The target is a DUF4176 domain-containing protein from Enterobacterales.

Target sequence: MRIKEKDGALIDVYAVYWINGKLYFYGLIKDYGLSAFDVDEVKVVDSSMSGEFIFFEDGVFFKPLIAEGLLDDLIEEDLESYRRFIEILKEKEKEKEKEKIDPDFY

Starting nanobody (both chains are numbered sequentially): EVQLLESGGGEVQPGGSLRLSCAASGFTISDYGMSWYRQAPGKQREWVSIILRKGKTEYAESVKGRFTISRDNAKNTLYLQMSSLRAEDTAVYYCARKRFGGPYYPTEEDYDYWGQGTLVTVKP

This is the structural model for those sequences.
């Protein structure tokens, strides 16, 4: 899933969760980690959910966030967890590229 | 059962020091972000400090340089070392556990368990 902020920045989304009647996205900020975005303050420009997503507690999460315990660490901007997450994304893009042209950057 | 039990509150003179403790049971304290909040009489509860899972700490501007949050993972206990206490620090102090997946800048709704509170009184 991809969203657009008011300034035109494009953000890749790896979780959708609900708390107290309000929906949020966790979007990847390059070189930082995951940040929460209010769904009412952004535009969805690609609603497709690429990769394996799982239901967990109060949301839908890209599976590695839960399976490798990366979610809270990426929210906390832990650099090692960010690097690990980028490695996971590159590996999955590499698997797709065995059938197609070069991946986007990560 | 998750429980949070604060202790260490009391009366202190201005410029004095106190150490608050929050004993956690039913979970491992180092698996969660943990915060201190306080509520002065007639005021809304306000955030004081947080220690995150990886040990990063943040402080409200009003307490920065005077208060230190820490934890002892072997004792499963959160601490708030308060120094240079002022009259405006008089409040009931609460510890709270940040929920799984809670945002970097949480609000009170992002905490799933709260202690009962311990009273700190800074005398005039």
């Amino acid at each position: 899933m991809r969203i657009k902020e008011k300034d035109g920045a494009l953000i890749d989304v790896y979780a959708v969760y609900w708390i107290n009647g309000k929906l949020y996205f966790y979007g990847l900020i390059k070189d930082y980690g995951l940040s929460a975005f209010d769904v009412d303050e952004v535009k969805v420009v690609d609603s497709s959910m690429s990769g394996e997503f799982i239901f967990f507690e109060d949301g839908v999460f890209f599976k590695p966030l839960i399976a490798e315990g990366l979610l809270d660490d990426l929210i906390e901007e832990d650099l090692e967890s960010y690097r690990r997450f980028i490695e996971i994304l590159k590996e999955k893009e590499k698997e797709k590229e065995k059938e197609k042209i070069d991946p986007d950057f990560y | 059962e998750v429980q949070l039990l604060e202790s260490g509150g009391g009366e202190v003179q201005p410029g004095g020091s106190l150490r608050l403790s929050c004993a956690a049971s039913g979970f491992t304290i180092s698996d969660y972000g943990m915060s201190w909040y306080r509520q002065a009489p007639g005021k809304q509860r306000e955030w004081v400090s947080i220690i995150l899972r990886k040990g990063k700490t943040e402080y409200a501007e009003s307490v920065k340089g005077r208060f230190t949050i820490s934890r002892d993972n072997a004792k499963n206990t959160l601490y708030l070392q308060m120094s240079s206490l002022r009259a405006e620090d008089t409040a009931v102090y609460y510890c709270a556990r940040k929920r799984f997946g809670g945002p970097y800048y949480p609000t009170e709704e992002d905490y799933d368990y709260w202690g009962q509170g311990t009273l700190v009184t800074v005398k005039p």

Every structure and binding effect here is computed rather than measured.

The first variant puts R53Y/E109R into the starting nanobody, our initial reference. That design cannot be placed reliably on the target, so Arg53 in CDR2 and Glu109 in CDR3 have no assignable partners. Computed binding goes down. The variant's placement is also uncertain, so contacts cannot explain the decline.

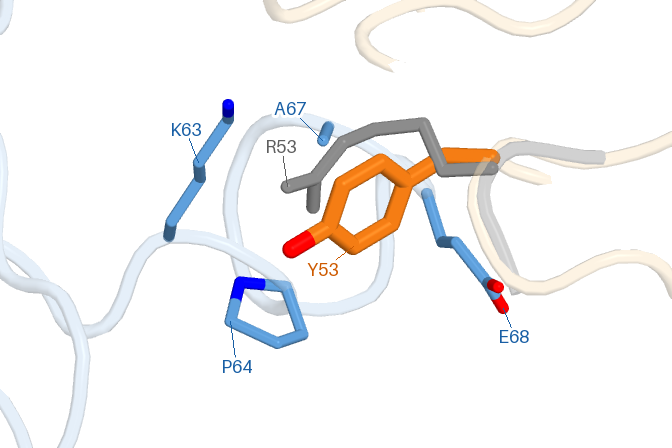
R53Y near target Lys63, Pro64, Ala67 and Glu68, with the old binder laid onto the new pose, the old side chain gray, the new one orange and target residues blue. Throughout, dashed lines are the polar contacts of just the one model drawn; some don't hold up in repeat predictions, and the text doesn't count them.

G102A/P106D changes two CDR3 residues, Gly102 and Pro106, whose contacts are likewise unknown. Computed binding goes up sharply, and this variant becomes the reference. The binder now has a defined pose, with Ala102 grazing target Ile19, Tyr26, Asp72 and Ile75, and Asp106 making no lasting contact. Alanine restricts a backbone that glycine leaves flexible, while removing proline relaxes a constraint, so the gain may come from loop shape. Either mutation could be responsible.

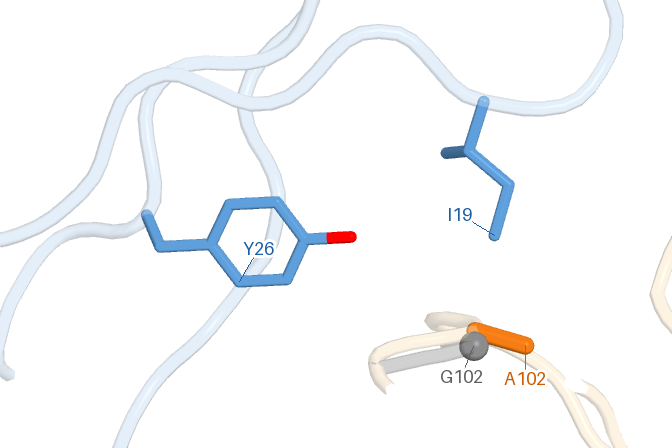
G102A beside target Ile19 and Tyr26.

In G33S/L52T, the residues replaced are CDR1 Gly33, which has no consistent partner, and CDR2 Leu52, which rests against target Glu76. Computed binding goes up, and both mutations join the reference. Ser33 hydrogen-bonds to Glu76, Thr52 keeps the packing, and binder Lys98 gains a salt bridge to the same glutamate. Binder Arg53 gives up its packing against target Asp72 and its backbone hydrogen bond to Glu76. More polar surroundings probably suit the Glu76 carboxylate.

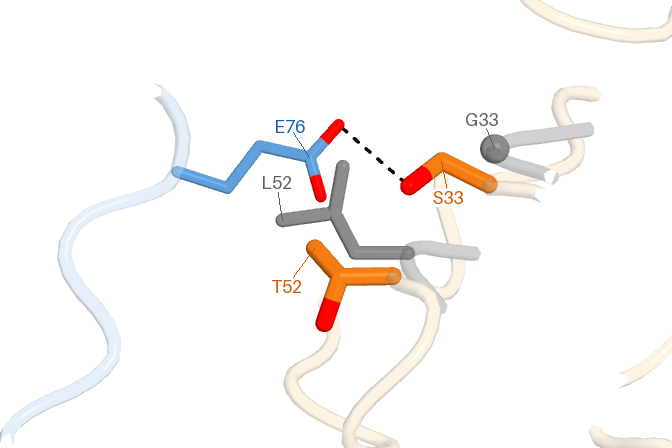
G33S/L52T around target Glu76.

S33G/F100S removes that serine hydroxyl and replaces CDR3 Phe100, which nestles among target Tyr17, Phe56, Phe61, Ile66 and Leu71 and hydrogen-bonds to Tyr17 through its backbone. Computed binding goes down steeply, so the reference stands. Ser100 keeps the backbone bond and adds a hydrogen bond to target Asp72, but the hydrophobic packing is gone. Gly33 only brushes target Glu76, and binder Lys98 loses its salt bridge there. A new polar contact seems poor compensation for these losses.

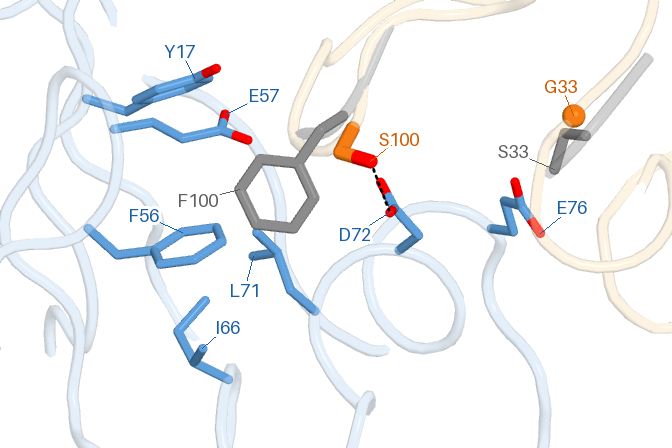
S33G/F100S with target Tyr17, Phe56, Ile66, Leu71, Asp72 and Glu76.

K98R/R99W alters neighbors in CDR3. Lys98 pairs with target Glu76, while Arg99 lies against target Ile19 and hydrogen-bonds to Asn20. The result is a large drop in computed binding. Arg98 forms salt bridges with target Asp72 and Glu76, and Trp99 packs against Tyr17 and Ile19, but the hydrogen bonds to Asn20 from binder positions 99, 109 and 110 disappear. That polar network may be worth more than the added contacts.

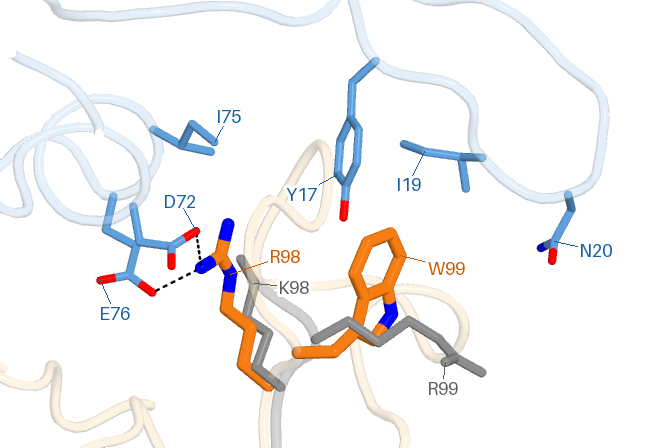
K98R/R99W among target Tyr17, Ile19, Asn20, Asp72 and Glu76.

Consider K54L/A102Y. Lys54 in CDR2 lies along target Asp73 and Asp78, and Ala102 lightly touches target Ile19, Asp72 and Ile75. Computed binding falls a long way, and the variant has no dependable pose. Leucine removes a positive charge beside acidic residues, and tyrosine may need more room than position 102 offers, though neither idea can be checked against contacts.

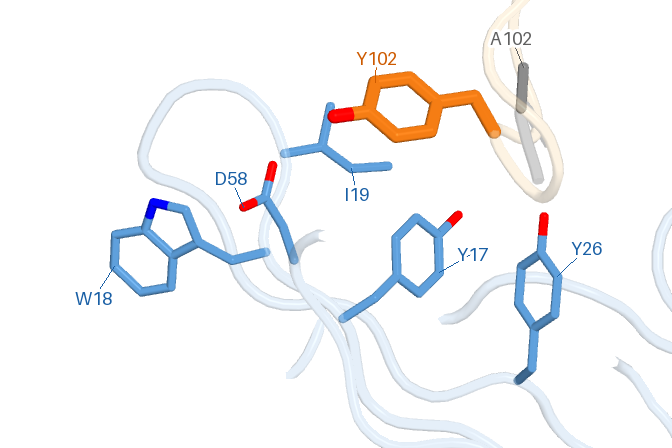
A102Y with target Tyr17, Trp18, Ile19, Tyr26 and Asp58.

F100N/G101S replaces the phenylalanine in the target's hydrophobic patch along with Gly101, whose backbone hydrogen-bonds to target Tyr26 and Asp72. Computed binding goes down by a wide margin. No reliable complex emerges, so we can reason only from chemistry. An amide is a poor match for nonpolar side chains, and the backbone bonds at 101 may depend on a conformation that glycine adopts most easily.

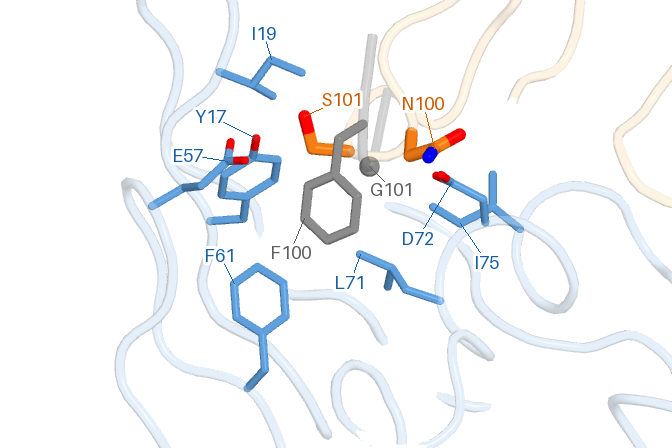
F100N/G101S laid onto the reference pose, near target Tyr17, Phe61, Leu71 and Asp72.

K56Y/A102I changes two residues with only faint contacts: CDR2 Lys56 skims target Glu76 and Glu77, and Ala102 skims target Ile19, Asp72 and Ile75. Computed binding drops heavily, and the binder's placement becomes uncertain. Light contact does not necessarily make a position free to vary. Lysine may supply longer-range attraction to the acidic surface, and branched isoleucine may crowd a space that fits a methyl group.

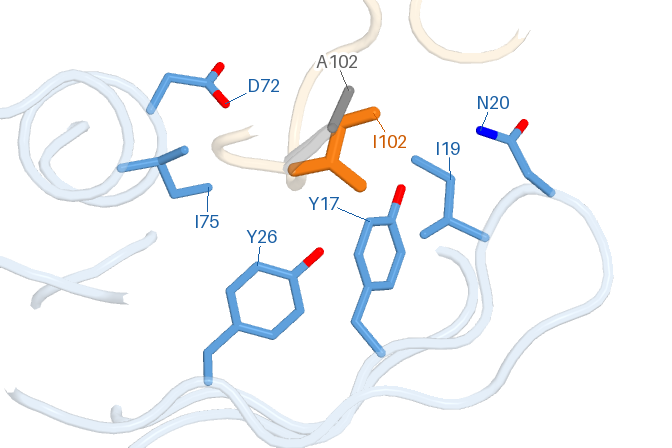
A102I superimposed on the reference pose, with target Ile19, Tyr26, Asp72 and Ile75.

F100N/G101V returns to Phe100, with its hydrophobic packing, and Gly101, with its backbone bonds to target Tyr26 and Asp72. Computed binding again goes far down, without a trustworthy pose. Valine could distort the loop, but both Gly101 variants also carry F100N, so the cost of losing glycine cannot be separated from that of losing the ring.

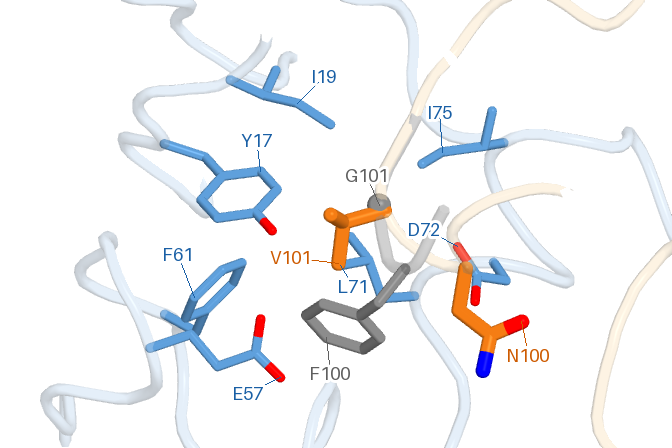
F100N/G101V overlaid on the reference pose, beside target Tyr17, Ile19, Phe61 and Asp72.

F100S/Y104N pairs a mutation of the same phenylalanine with one at CDR3 Tyr104, which just reaches target Tyr24 and Ala36. The loss in computed binding is large. Ser100 again bonds to target Tyr17 and Asp72, while Asn104 finds no stable partner. Binder Tyr105 gains packing against target Glu76, and binder Arg99 loses its bond to Asn20. Both F100S variants vacate the hydrophobic patch, making that a plausible common cause.

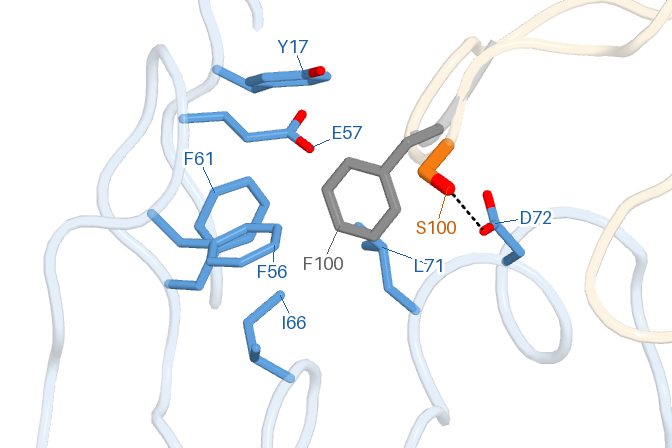
F100S facing target Tyr17, Phe56, Phe61, Ile66, Leu71 and Asp72.

With S33K/F100I, lysine replaces the serine bonded to target Glu76, and an aliphatic side chain replaces the ring in the hydrophobic patch. Computed binding goes down substantially. Lys33 forms a salt bridge to Glu76, as does binder Lys56, but Lys98 loses its own. Ile100 packs only against target Phe56, and binder Arg99 lets go of target Ile19 and Asn20. Hydrophobicity alone may be insufficient at 100, where a flat ring reaches farther, and Lys33 may be displacing an existing partner.

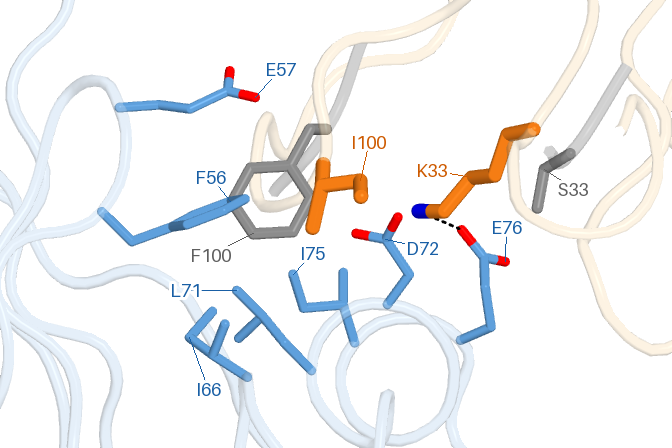
S33K/F100I with target Phe56, Ile66, Leu71, Asp72 and Glu76.

F100R/D110S places a charged side chain at the hydrophobic patch and changes CDR3 Asp110, a hydrogen-bond partner of target Asn20. Computed binding ends up far below the reference. Arg100 leans on target Phe56 and Asp72, Ser110 merely grazes Ile19, and binder Arg99 and Glu109 also lose their bonds to Asn20. The likely explanation is simultaneous damage to the nonpolar packing and the polar network.

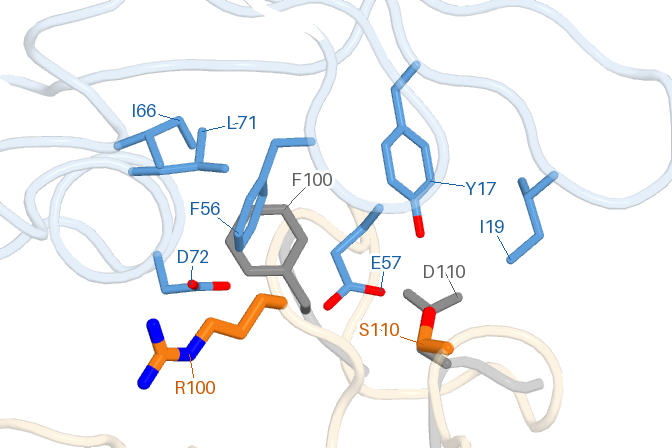
F100R/D110S near target Tyr17, Ile19, Phe56 and Asp72.

R53N/A102F replaces Arg53, which forms a salt bridge with target Asp73, and Ala102, in glancing contact with target Ile19, Asp72 and Ile75. There is a steep fall in computed binding, and the complex is no longer well defined. Asparagine cannot supply the charge pairing. Phenylalanine, like tyrosine and isoleucine, may be too bulky at 102, although each of these comes with a second mutation.

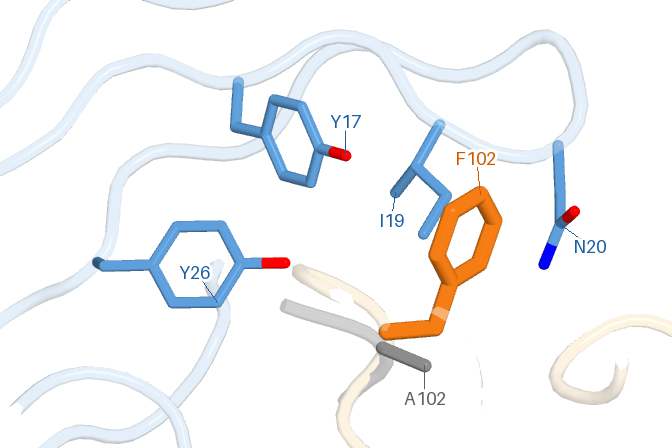
A102F laid onto the reference pose, beside target Tyr17, Ile19, Asn20 and Tyr26.

T52L/P103T restores leucine where Thr52 meets target Glu76 and changes CDR3 Pro103, which sits against target Tyr24 and Ala36. Computed binding goes down, though less severely than in the preceding variant. Leu52 still packs against Glu76, whereas Thr103 makes only marginal contact with target Ala36 and Ile75. Losing proline's packing and rigidity could account for this, as could a less polar neighbor for the glutamate.

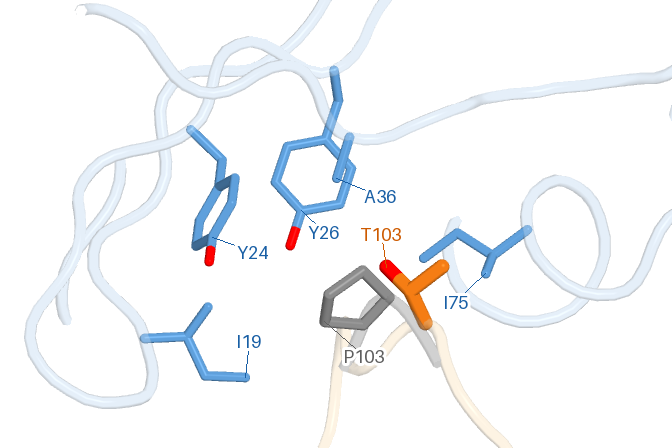
P103T among target Ile19, Tyr24, Tyr26, Ala36 and Ile75.

In R53Y/E109Q, tyrosine replaces the arginine paired with target Asp73, and glutamine replaces Glu109, which packs against target Asn20 and bonds to it through the backbone. Computed binding goes down greatly, leaving no credible pose. Glutamine could in principle keep a backbone bond, so the lost charge at 53 is the likelier cause. This fits the declines of the other Arg53 variants, though none isolates that position.

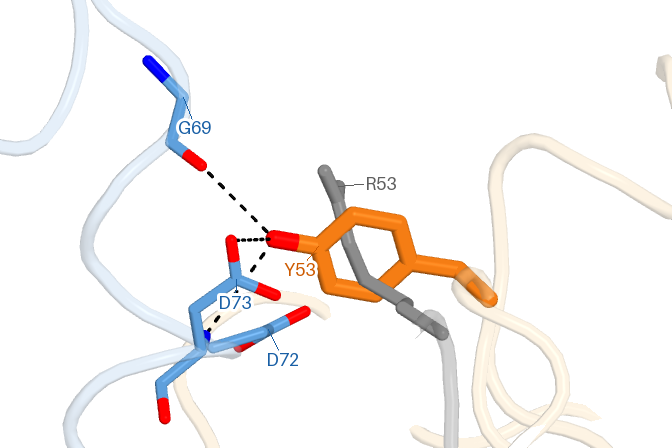
R53Y with target Gly69, Asp72 and Asp73.

K54R/R99T changes Lys54, which contacts target Asp73 and Asp78, and Arg99, which engages target Ile19 and Asn20. Computed binding drops sharply, and the binder cannot be positioned with confidence. Threonine is probably too short to do the work of Arg99. Arginine preserves the charge at 54, but its different shape may also contribute.

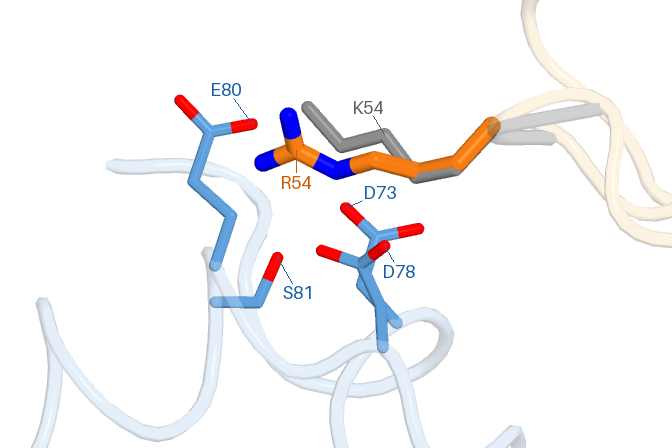
K54R superimposed on the reference pose, near target Asp73, Asp78, Glu80 and Ser81.

The best design overall is the reference carrying G33S/L52T/G102A/P106D, with a confidently modeled interface and computed binding far above that of the start.

Its sequence is: EVQLLESGGGEVQPGGSLRLSCAASGFTISDYSMSWYRQAPGKQREWVSIITRKGKTEYAESVKGRFTISRDNAKNTLYLQMSSLRAEDTAVYYCARKRFGAPYYDTEEDYDYWGQGTLVTVKP

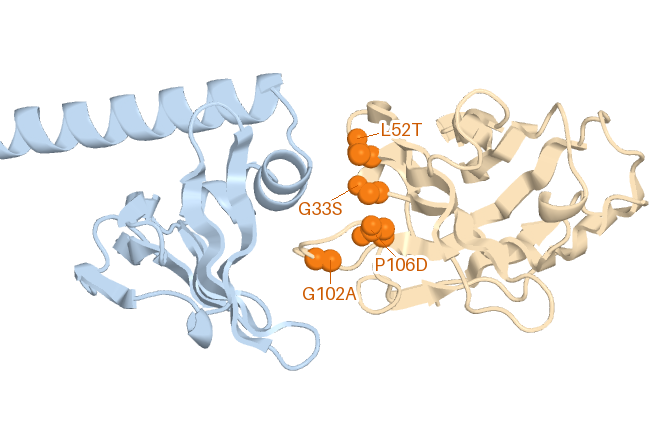
The whole final complex, with the target pale blue, the binder pale orange and side chains that differ from the start shown as orange spheres.

Against this target, the predictions favor a CDR3 that combines an aromatic anchor with a compact loop. Binder Phe100 fills the patch formed by target Tyr17, Phe56, Phe61, Ile66 and Leu71. After it, Gly101 offers backbone hydrogen bonds, Ala102 stays small, and Pro103 rests against target Tyr24 and Ala36.

Around that anchor, the predictions favor polar and charged partners. Target Glu76 is met by the binder's small hydroxyl-bearing Ser33 and Thr52 and its positive Lys98. Target Asp73 and Asp78 suit basic residues at binder positions 53 and 54, while target Asn20 is held by binder Arg99, Asp110 and the backbone of Glu109.

Because the mutations come in pairs, the rules for single positions remain inferences. For better predicted binding, avoid polar, charged or branched replacements for Phe100, bulk at 101 and 102, loss of positive charge in CDR2, and new contacts made at the expense of the network around target Asn20.